# Substitutions in a nanobody against a beta flower protein

The surface in front of us is made of a short helical stretch and the loops around it, where methionines, an isoleucine and a phenylalanine lie among polar and charged groups. It belongs to a 4-fold beta flower domain-containing protein from Anaerovorax sp. IOR16, possibly to just one domain of it, and our binder is a nanobody that covers it.

Here is the target: MTKLWTWSGKFFGYRDGDNLWTYTGNHIGKLKGDIVFDKTGMYIGEIKSEKRLIFHMSHINRTLSPFSPHPRRATISRYSDYPGYAMYAGYKDFDYKKYLE

And here is the starting nanobody: QVQLVESGGGLVQTGDSLRLSCAASGRSFSTYAMGWFRQAPGKERELVAAINSTGRNTYYADFAKGRFTISRDNAKNMLYLRMSSLKPEDTAVYYCAALDPSGKGDDPTGFDYWGQGTQVTVSS

Every structure and every change in binding we discuss comes from computation, without confirmation by measurement. Numbering runs sequentially along each chain and follows no antibody scheme.

At the outset, the nanobody's CDR2 lies against target Met42, Phe55, Ile60 and Asn61, its CDR3 reaches target Met57, Ser58 and Gly90, and its framework also meets target Met57, Lys92, Asp95 and Lys97. Substitutions are always in the nanobody, and we compare each mutant with the baseline, the best design so far.

## S53L/T54N/N57Y

We begin in CDR2. Ser53 hydrogen-bonds to target Asn61 through both backbone and side chain, Thr54 has no regular partner, and Asn57 rests on target Met42 while hydrogen-bonding to the backbone of Tyr43 and Ile60.

Together, these substitutions are predicted to diminish binding sharply. No reliable bound arrangement emerges, so we cannot read new contacts or single out a cause.

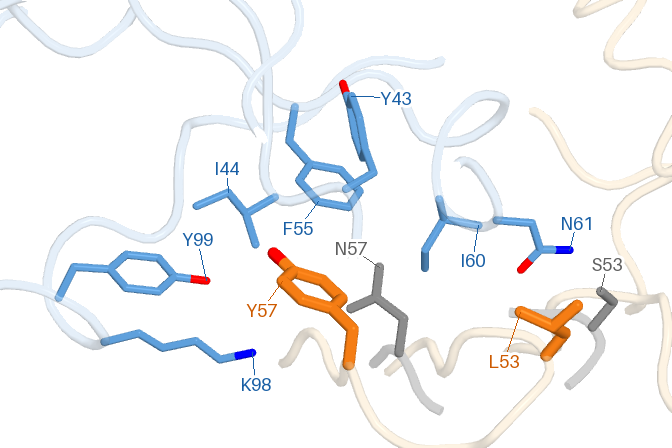
N57Y and S53L near target Tyr43, Phe55, Ile60 and Asn61, with old side chains gray, new ones orange and target residues blue. The close-ups each come from a single predicted structure, whose polar contacts are dashed; the description keeps to bonds found in a majority of the models.

## T54N/N57Y

Now we replace only the unengaged Thr54 and the backbone-bonding Asn57.

The predicted effect is negative. Asn54 grazes target Met42, and Tyr57 spreads over target Met42, Ile44, Phe55 and Ile60 without the old hydrogen bonds. Nanobody Asn52 leaves target Asn61, though Thr31 gains a backbone bond to it. Broader packing may be poor compensation for the polar anchor, but neither substitution is isolated.

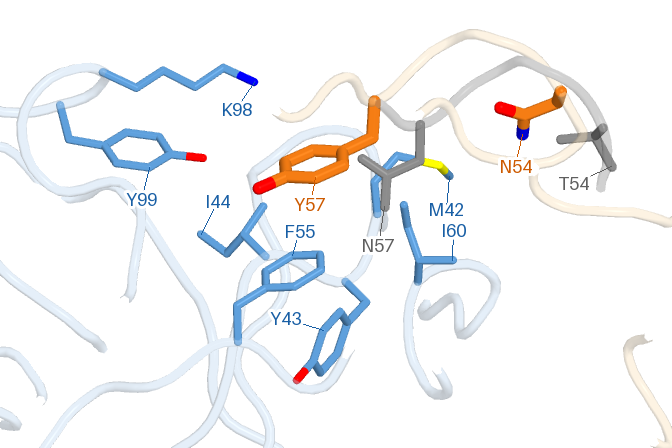
N57Y and T54N with target Met42, Tyr43, Ile44, Phe55 and Ile60.

## S53G

This substitution removes the Ser53 hydroxyl that bonds to target Asn61.

The calculation disfavors it. Gly53 keeps the backbone bond, and nanobody Thr31 adds one, but the side-chain contact is gone. Presumably Asn61 benefits from a side chain beside it, and glycine may also loosen the loop.

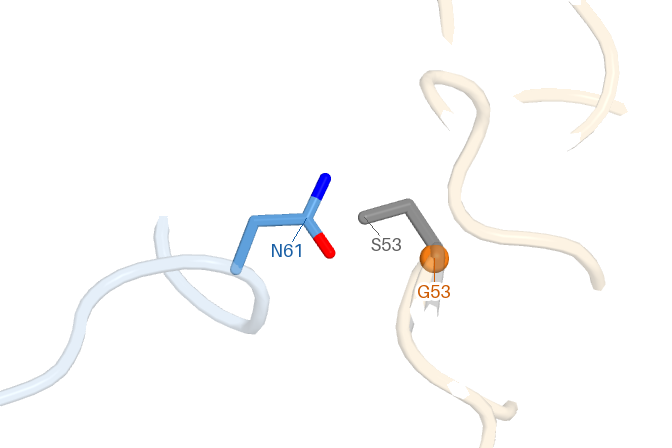
S53G beside target Asn61.

## S28T

Over in CDR1, Ser28 makes no lasting contact with the target.

Predicted binding is essentially unchanged. Thr28 also stays clear, so its extra methyl group probably has nothing to act on. The baseline stands.

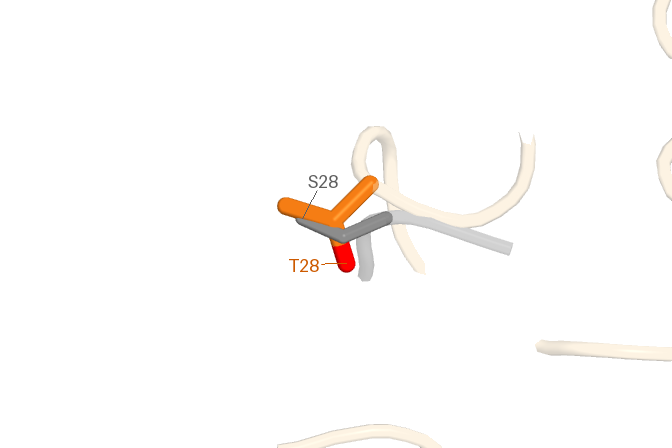
S28T, with no target residue near enough to draw.

## R56N

Arg56, in CDR2, leans against target Met42.

The computed effect is neutral, and we keep arginine. Asn56 only brushes the methionine, which suggests that this contact contributes little.

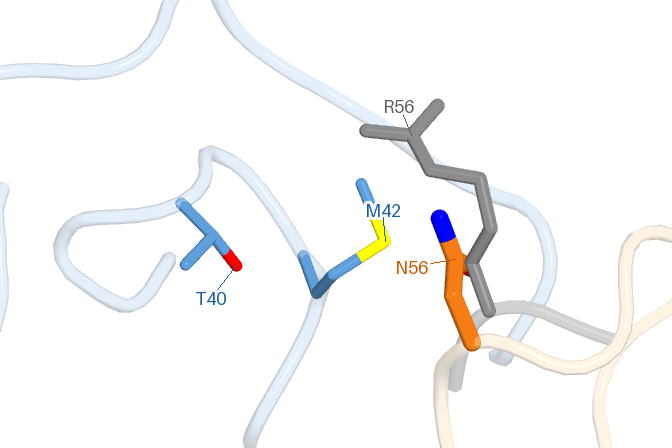
R56N near target Thr40 and Met42.

## S53G/N57F/L99Y

Here we replace Ser53 at target Asn61, Asn57 at the target backbone, and CDR3's Leu99, which touches target Met57 and Ser58.

This mutant is computed to be highly unfavorable, and its placement is uncertain. Glycine was already costly alone, and phenylalanine cannot supply asparagine's hydrogen bonds, but the share of each substitution is unknown.

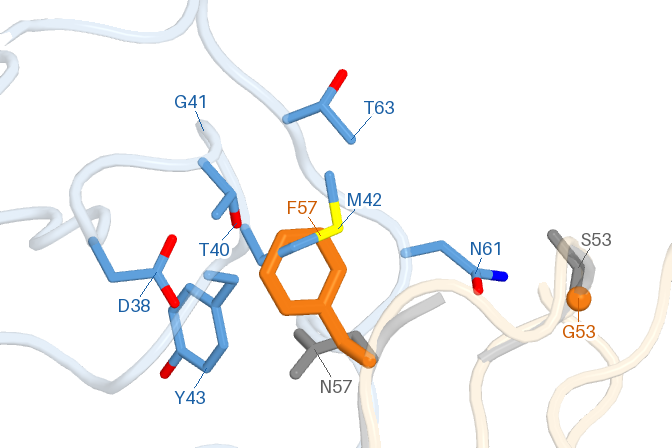
N57F and S53G laid onto the baseline's pose, near target Met42, Tyr43 and Asn61.

## N57D

Next, a charged group of nearly the same shape replaces the Asn57 amide, which bonds to the backbone of target Tyr43 and Ile60.

The predicted effect is strongly negative, leaving no dependable model of the complex. Asparagine can donate hydrogen bonds, whereas ionized aspartate only accepts them. A likely explanation is that we lose a donor and push a charge toward backbone carbonyls.

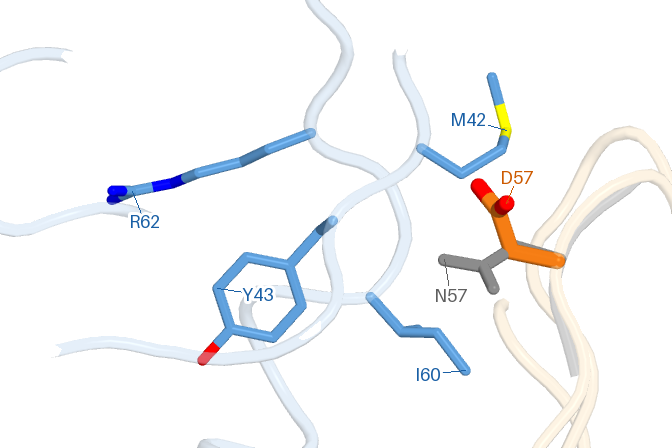
N57D laid onto the baseline's pose, near target Met42, Tyr43, Ile60 and Arg62.

## Y59M

Tyr59, in CDR2, lies against target Phe55 and Lys92 and hydrogen-bonds to the backbone of Asp93.

Methionine is predicted to diminish binding. It preserves the packing and also reaches target Met57, but the hydrogen bond disappears, as does the salt bridge from nanobody Asp62 to target Lys97. Hydrophobic contact alone seems an incomplete replacement for tyrosine.

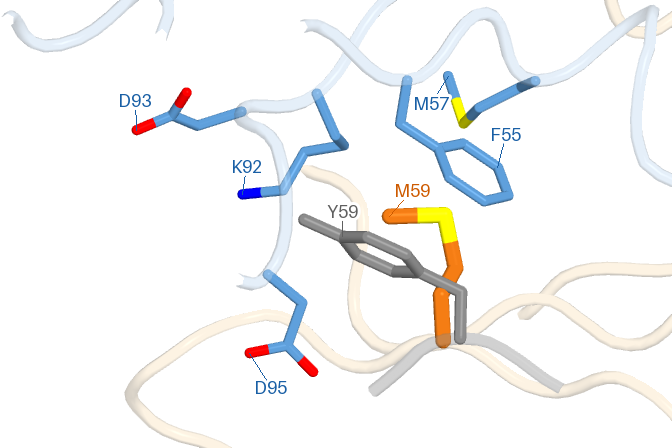
Y59M among target Phe55, Met57, Lys92, Asp93 and Asp95.

## T109D

Thr109, in CDR3, just skims target Met57 and Gly90.

This substitution is predicted to boost binding, and the mutant becomes our baseline. Asp109 lightly touches target Gly90 and Lys92. A negative charge near that lysine may help, although this model shows no salt bridge to settle the point.

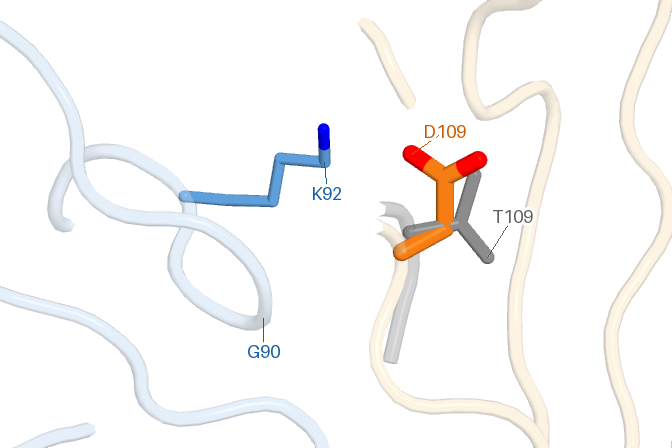
T109D near target Gly90 and Lys92.

## G110H

Its neighbor Gly110 makes only glancing contact with target Gly90.

Histidine here is disfavored by the calculation. It finds no stable partner, and nanobody Asp62 loses its bridge to target Lys97. The contacts explain little; perhaps the loop needs a backbone shape that comes easily to glycine.

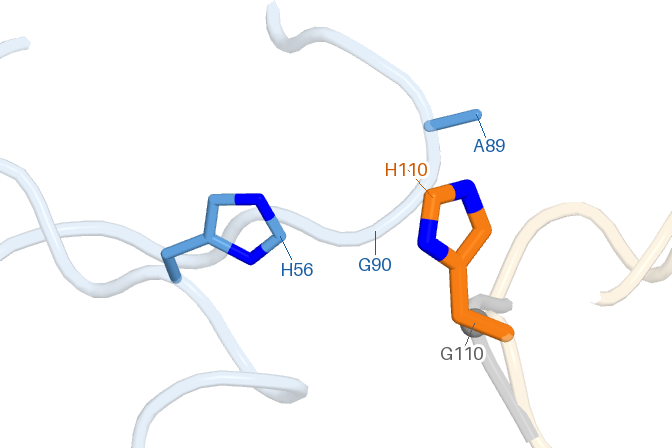
G110H near target His56, Ala89 and Gly90.

## N57L

In the present baseline, Asn57 sits on target Met42 and bonds to the backbone of Tyr43.

Leucine is predicted to diminish binding greatly, and the nanobody has no well-defined position. The side chain is similar in size but cannot hydrogen-bond. Taken with aspartate, this suggests that the site needs the amide itself.

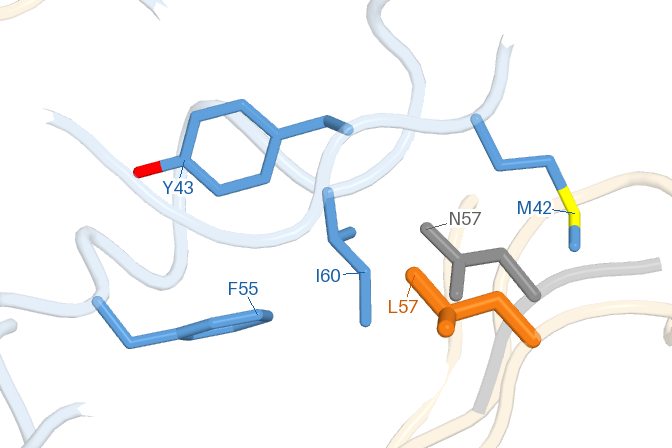
N57L with target Met42, Tyr43, Phe55 and Ile60.

## N52D/R56V/Y59R

These substitutions span CDR2: Asn52 touches target Ile60 and Asn61, Arg56 touches target Met42, and Tyr59 meets target Phe55, Lys92 and Asp93.

The calculation strongly disfavors the combination and yields no trustworthy complex. Aspartate beside target Ile60 and arginine beside target Lys92 could both be awkward, but we cannot separate the effects.

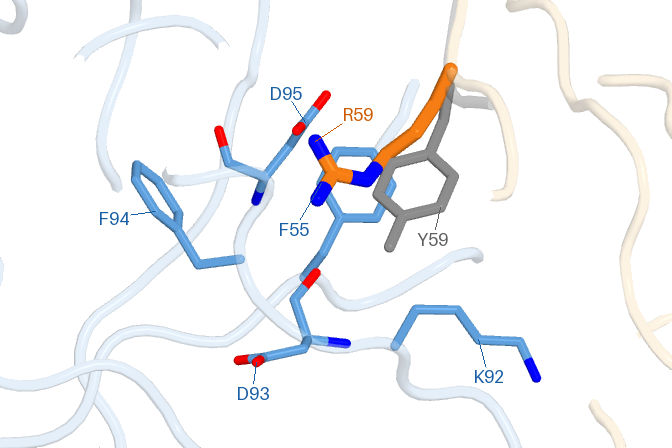
Y59R laid onto the baseline's pose, near target Phe55, Lys92, Asp93 and Asp95.

## A50G

Ala50, at the start of CDR2, has faint contact with target Met57 and Ile60.

Removing its methyl group is computed to be very unfavorable. Gly50 keeps the same faint contacts, and nanobody Asp62 parts from target Lys97, which hardly explains so large an effect. The methyl may fill a small space or steady the strand supporting CDR2.

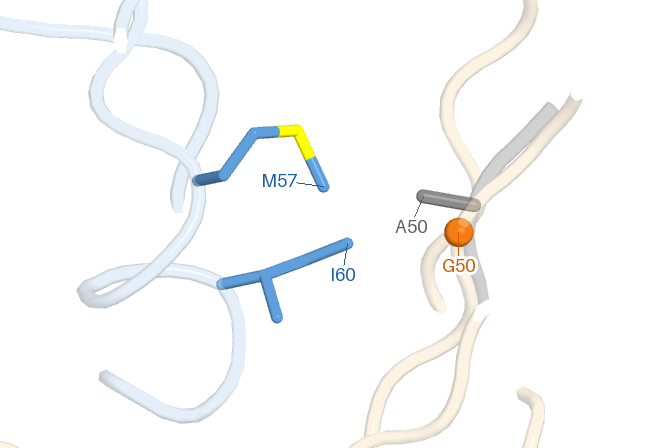
A50G beside target Met57 and Ile60.

## S53L/D112T

We replace Ser53, the partner of target Asn61, along with CDR3's Asp112, which has no consistent target contact.

The predicted effect is positive, and both substitutions enter the baseline. Leu53 retains the backbone bond and nestles against target Asn61, while Thr112 remains unengaged. Nanobody Ala50 and Tyr59 now meet target Met57 as Leu47 leaves it, and nanobody Pro108 reaches target Ala89.

Leucine's packing may stand in for serine's hydroxyl, but Thr112 could contribute indirectly. Context matters too: adding S53L to T54N/N57Y deepened the predicted loss earlier.

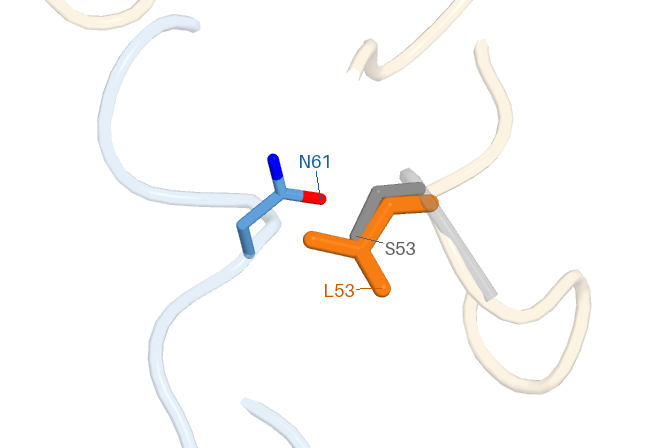
S53L beside target Asn61.

## T54N/N57Y

On this baseline, Thr54 is still free, and Asn57 still contacts target Met42 and the backbone of Tyr43.

The pair is computed to be unfavorable. Asn54 brushes target Met42, and Tyr57 covers target Ile44, Phe55 and Ile60 but lacks the backbone bond. Nanobody Thr58 gains a bond to target Lys98, while Leu47, Asn52 and Tyr59 lose contact with target Lys92, Asn61 and Phe55, respectively. The large ring may be displacing its neighbors.

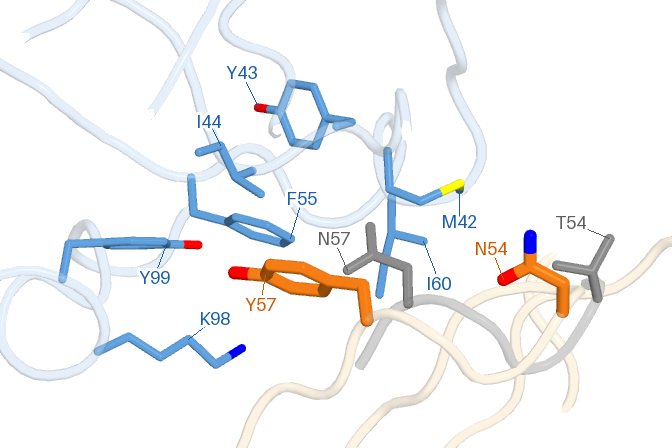
N57Y and T54N near target Tyr43, Ile44, Phe55, Ile60 and Lys98.

## G105S/P108G/D109S

In CDR3, Gly105 has no steady partner, and Pro108 touches target Ala89 and shares a backbone hydrogen bond with Gly90. By now, Asp109 lies on target Met57 and forms a salt bridge with Lys92.

The calculation favors this mutant, so it becomes the baseline. Ser105 stays unengaged, Gly108 preserves the backbone bond, and Ser109 only grazes target Met57 and Gly90. Nanobody Leu47 returns to target Met57, while Ala50, Tyr59 and Leu99 withdraw from it.

These contacts do not explain the gain. The loop may settle more comfortably, but no single substitution can take the credit.

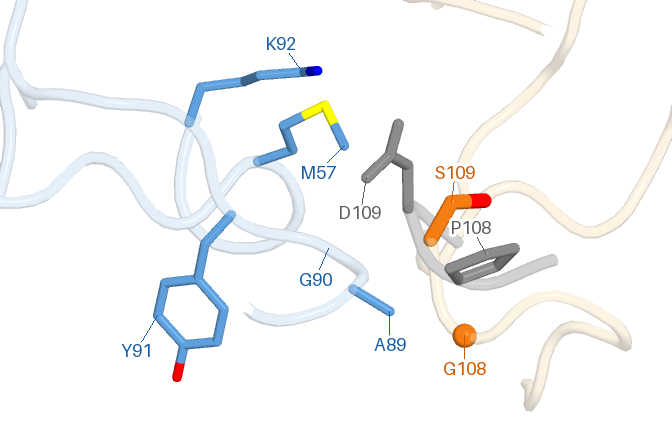
D109S and P108G near target Met57, Ala89, Gly90 and Lys92.

## L53Y/Y59D

Leu53 contacts target Asn61, and Tyr59 rests on target Phe55 and Lys92 while bonding to the backbone of Asp93.

The predicted effect is large and negative. Tyr53 keeps leucine's contacts. Asp59 gains a salt bridge to target Lys92, but loses the backbone bond and approaches the like charge of target Asp95. Nanobody Leu47 and Phe111 also detach from target Lys92 and Met57, respectively. Position 59 is the likelier cause, though it is not isolated here.

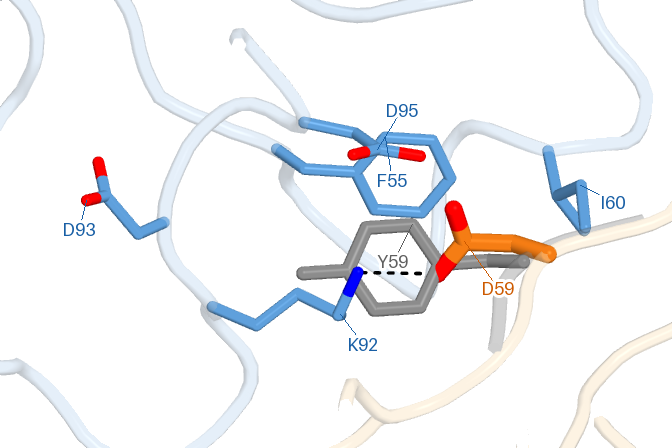
Y59D among target Phe55, Lys92, Asp93 and Asp95.

## G103T

Gly103 sits in CDR3 without a persistent target contact.

The calculation is indifferent to this substitution, and we retain glycine. Thr103 finds no partner either, so this part of the loop apparently has room to spare.

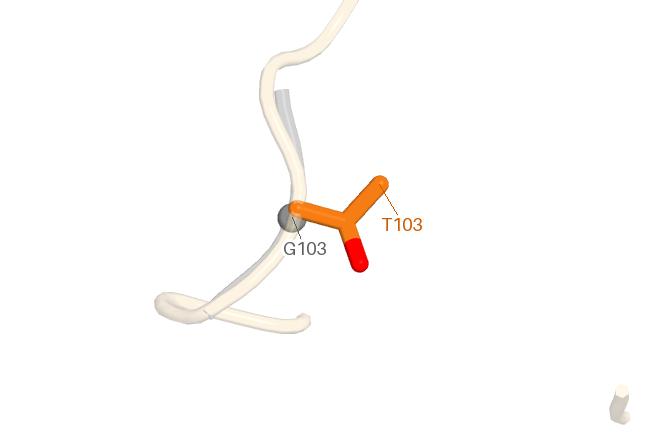
G103T, with no target residue within drawing range.

## L53A/D107S

Leu53 meets target Asn61 with backbone and side chain, while CDR3's Asp107 skims target Ala89.

This pair is predicted to diminish binding, so the baseline holds. Ser107 keeps the light contact, and Ala53 keeps the backbone bond but loses the packing. That echoes glycine at this position, although D107S may share responsibility.

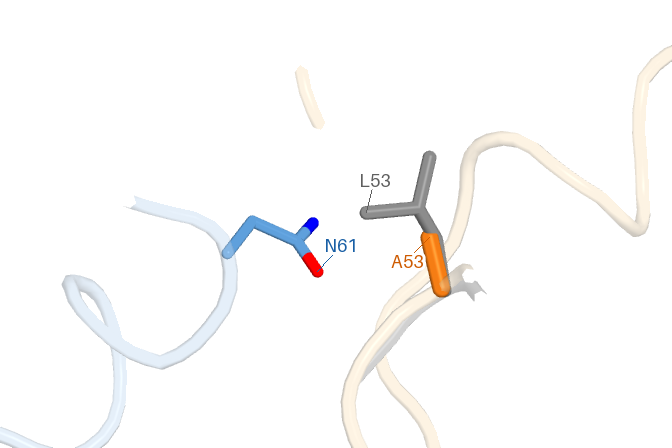
L53A beside target Asn61.

## The resulting nanobody

The best design is the G105S/P108G/D109S mutant. Relative to the start it carries S53L/G105S/P108G/T109S/D112T, and it is predicted to bind far better, with a confidently modelled interface.

Its sequence is: QVQLVESGGGLVQTGDSLRLSCAASGRSFSTYAMGWFRQAPGKERELVAAINLTGRNTYYADFAKGRFTISRDNAKNMLYLRMSSLKPEDTAVYYCAALDPSGKSDDGSGFTYWGQGTQVTVSS

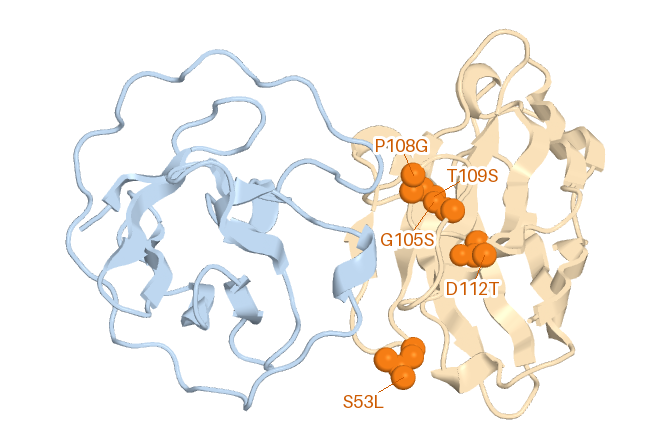
The whole final complex, with the target pale blue, the nanobody pale orange and side chains that differ from the start as orange spheres.

## What this target wants

The predictions favor a binder that hydrogen-bonds to the target's backbone and packs around those bonds. The clearest preference is for asparagine at nanobody position 57, reaching target Tyr43 and Ile60 beside Met42. Tyrosine suits position 59, joining a ring against target Phe55 and Lys92 to a bond with Asp93. Position 53 does best with a side chain that engages target Asn61, leucine in our final design, and positions 50 and 110 prefer their original alanine and glycine.

Nanobody Gly108 bonds through its backbone to target Gly90, and a salt bridge from position 109 appears dispensable. Nanobody Leu47 and Phe111 cover target Met57, Asn52 meets target Ile60 and Asn61, Leu99 meets target Ser58, and Lys65 pairs with target Asp95, though none of these is tested alone. Positions 28, 56 and 103 tolerate the substitutions tried.

The calculations advise against trading backbone hydrogen bonds for hydrophobic bulk, placing acids at positions 57 or 59, and cutting positions 50 or 53 down to glycine.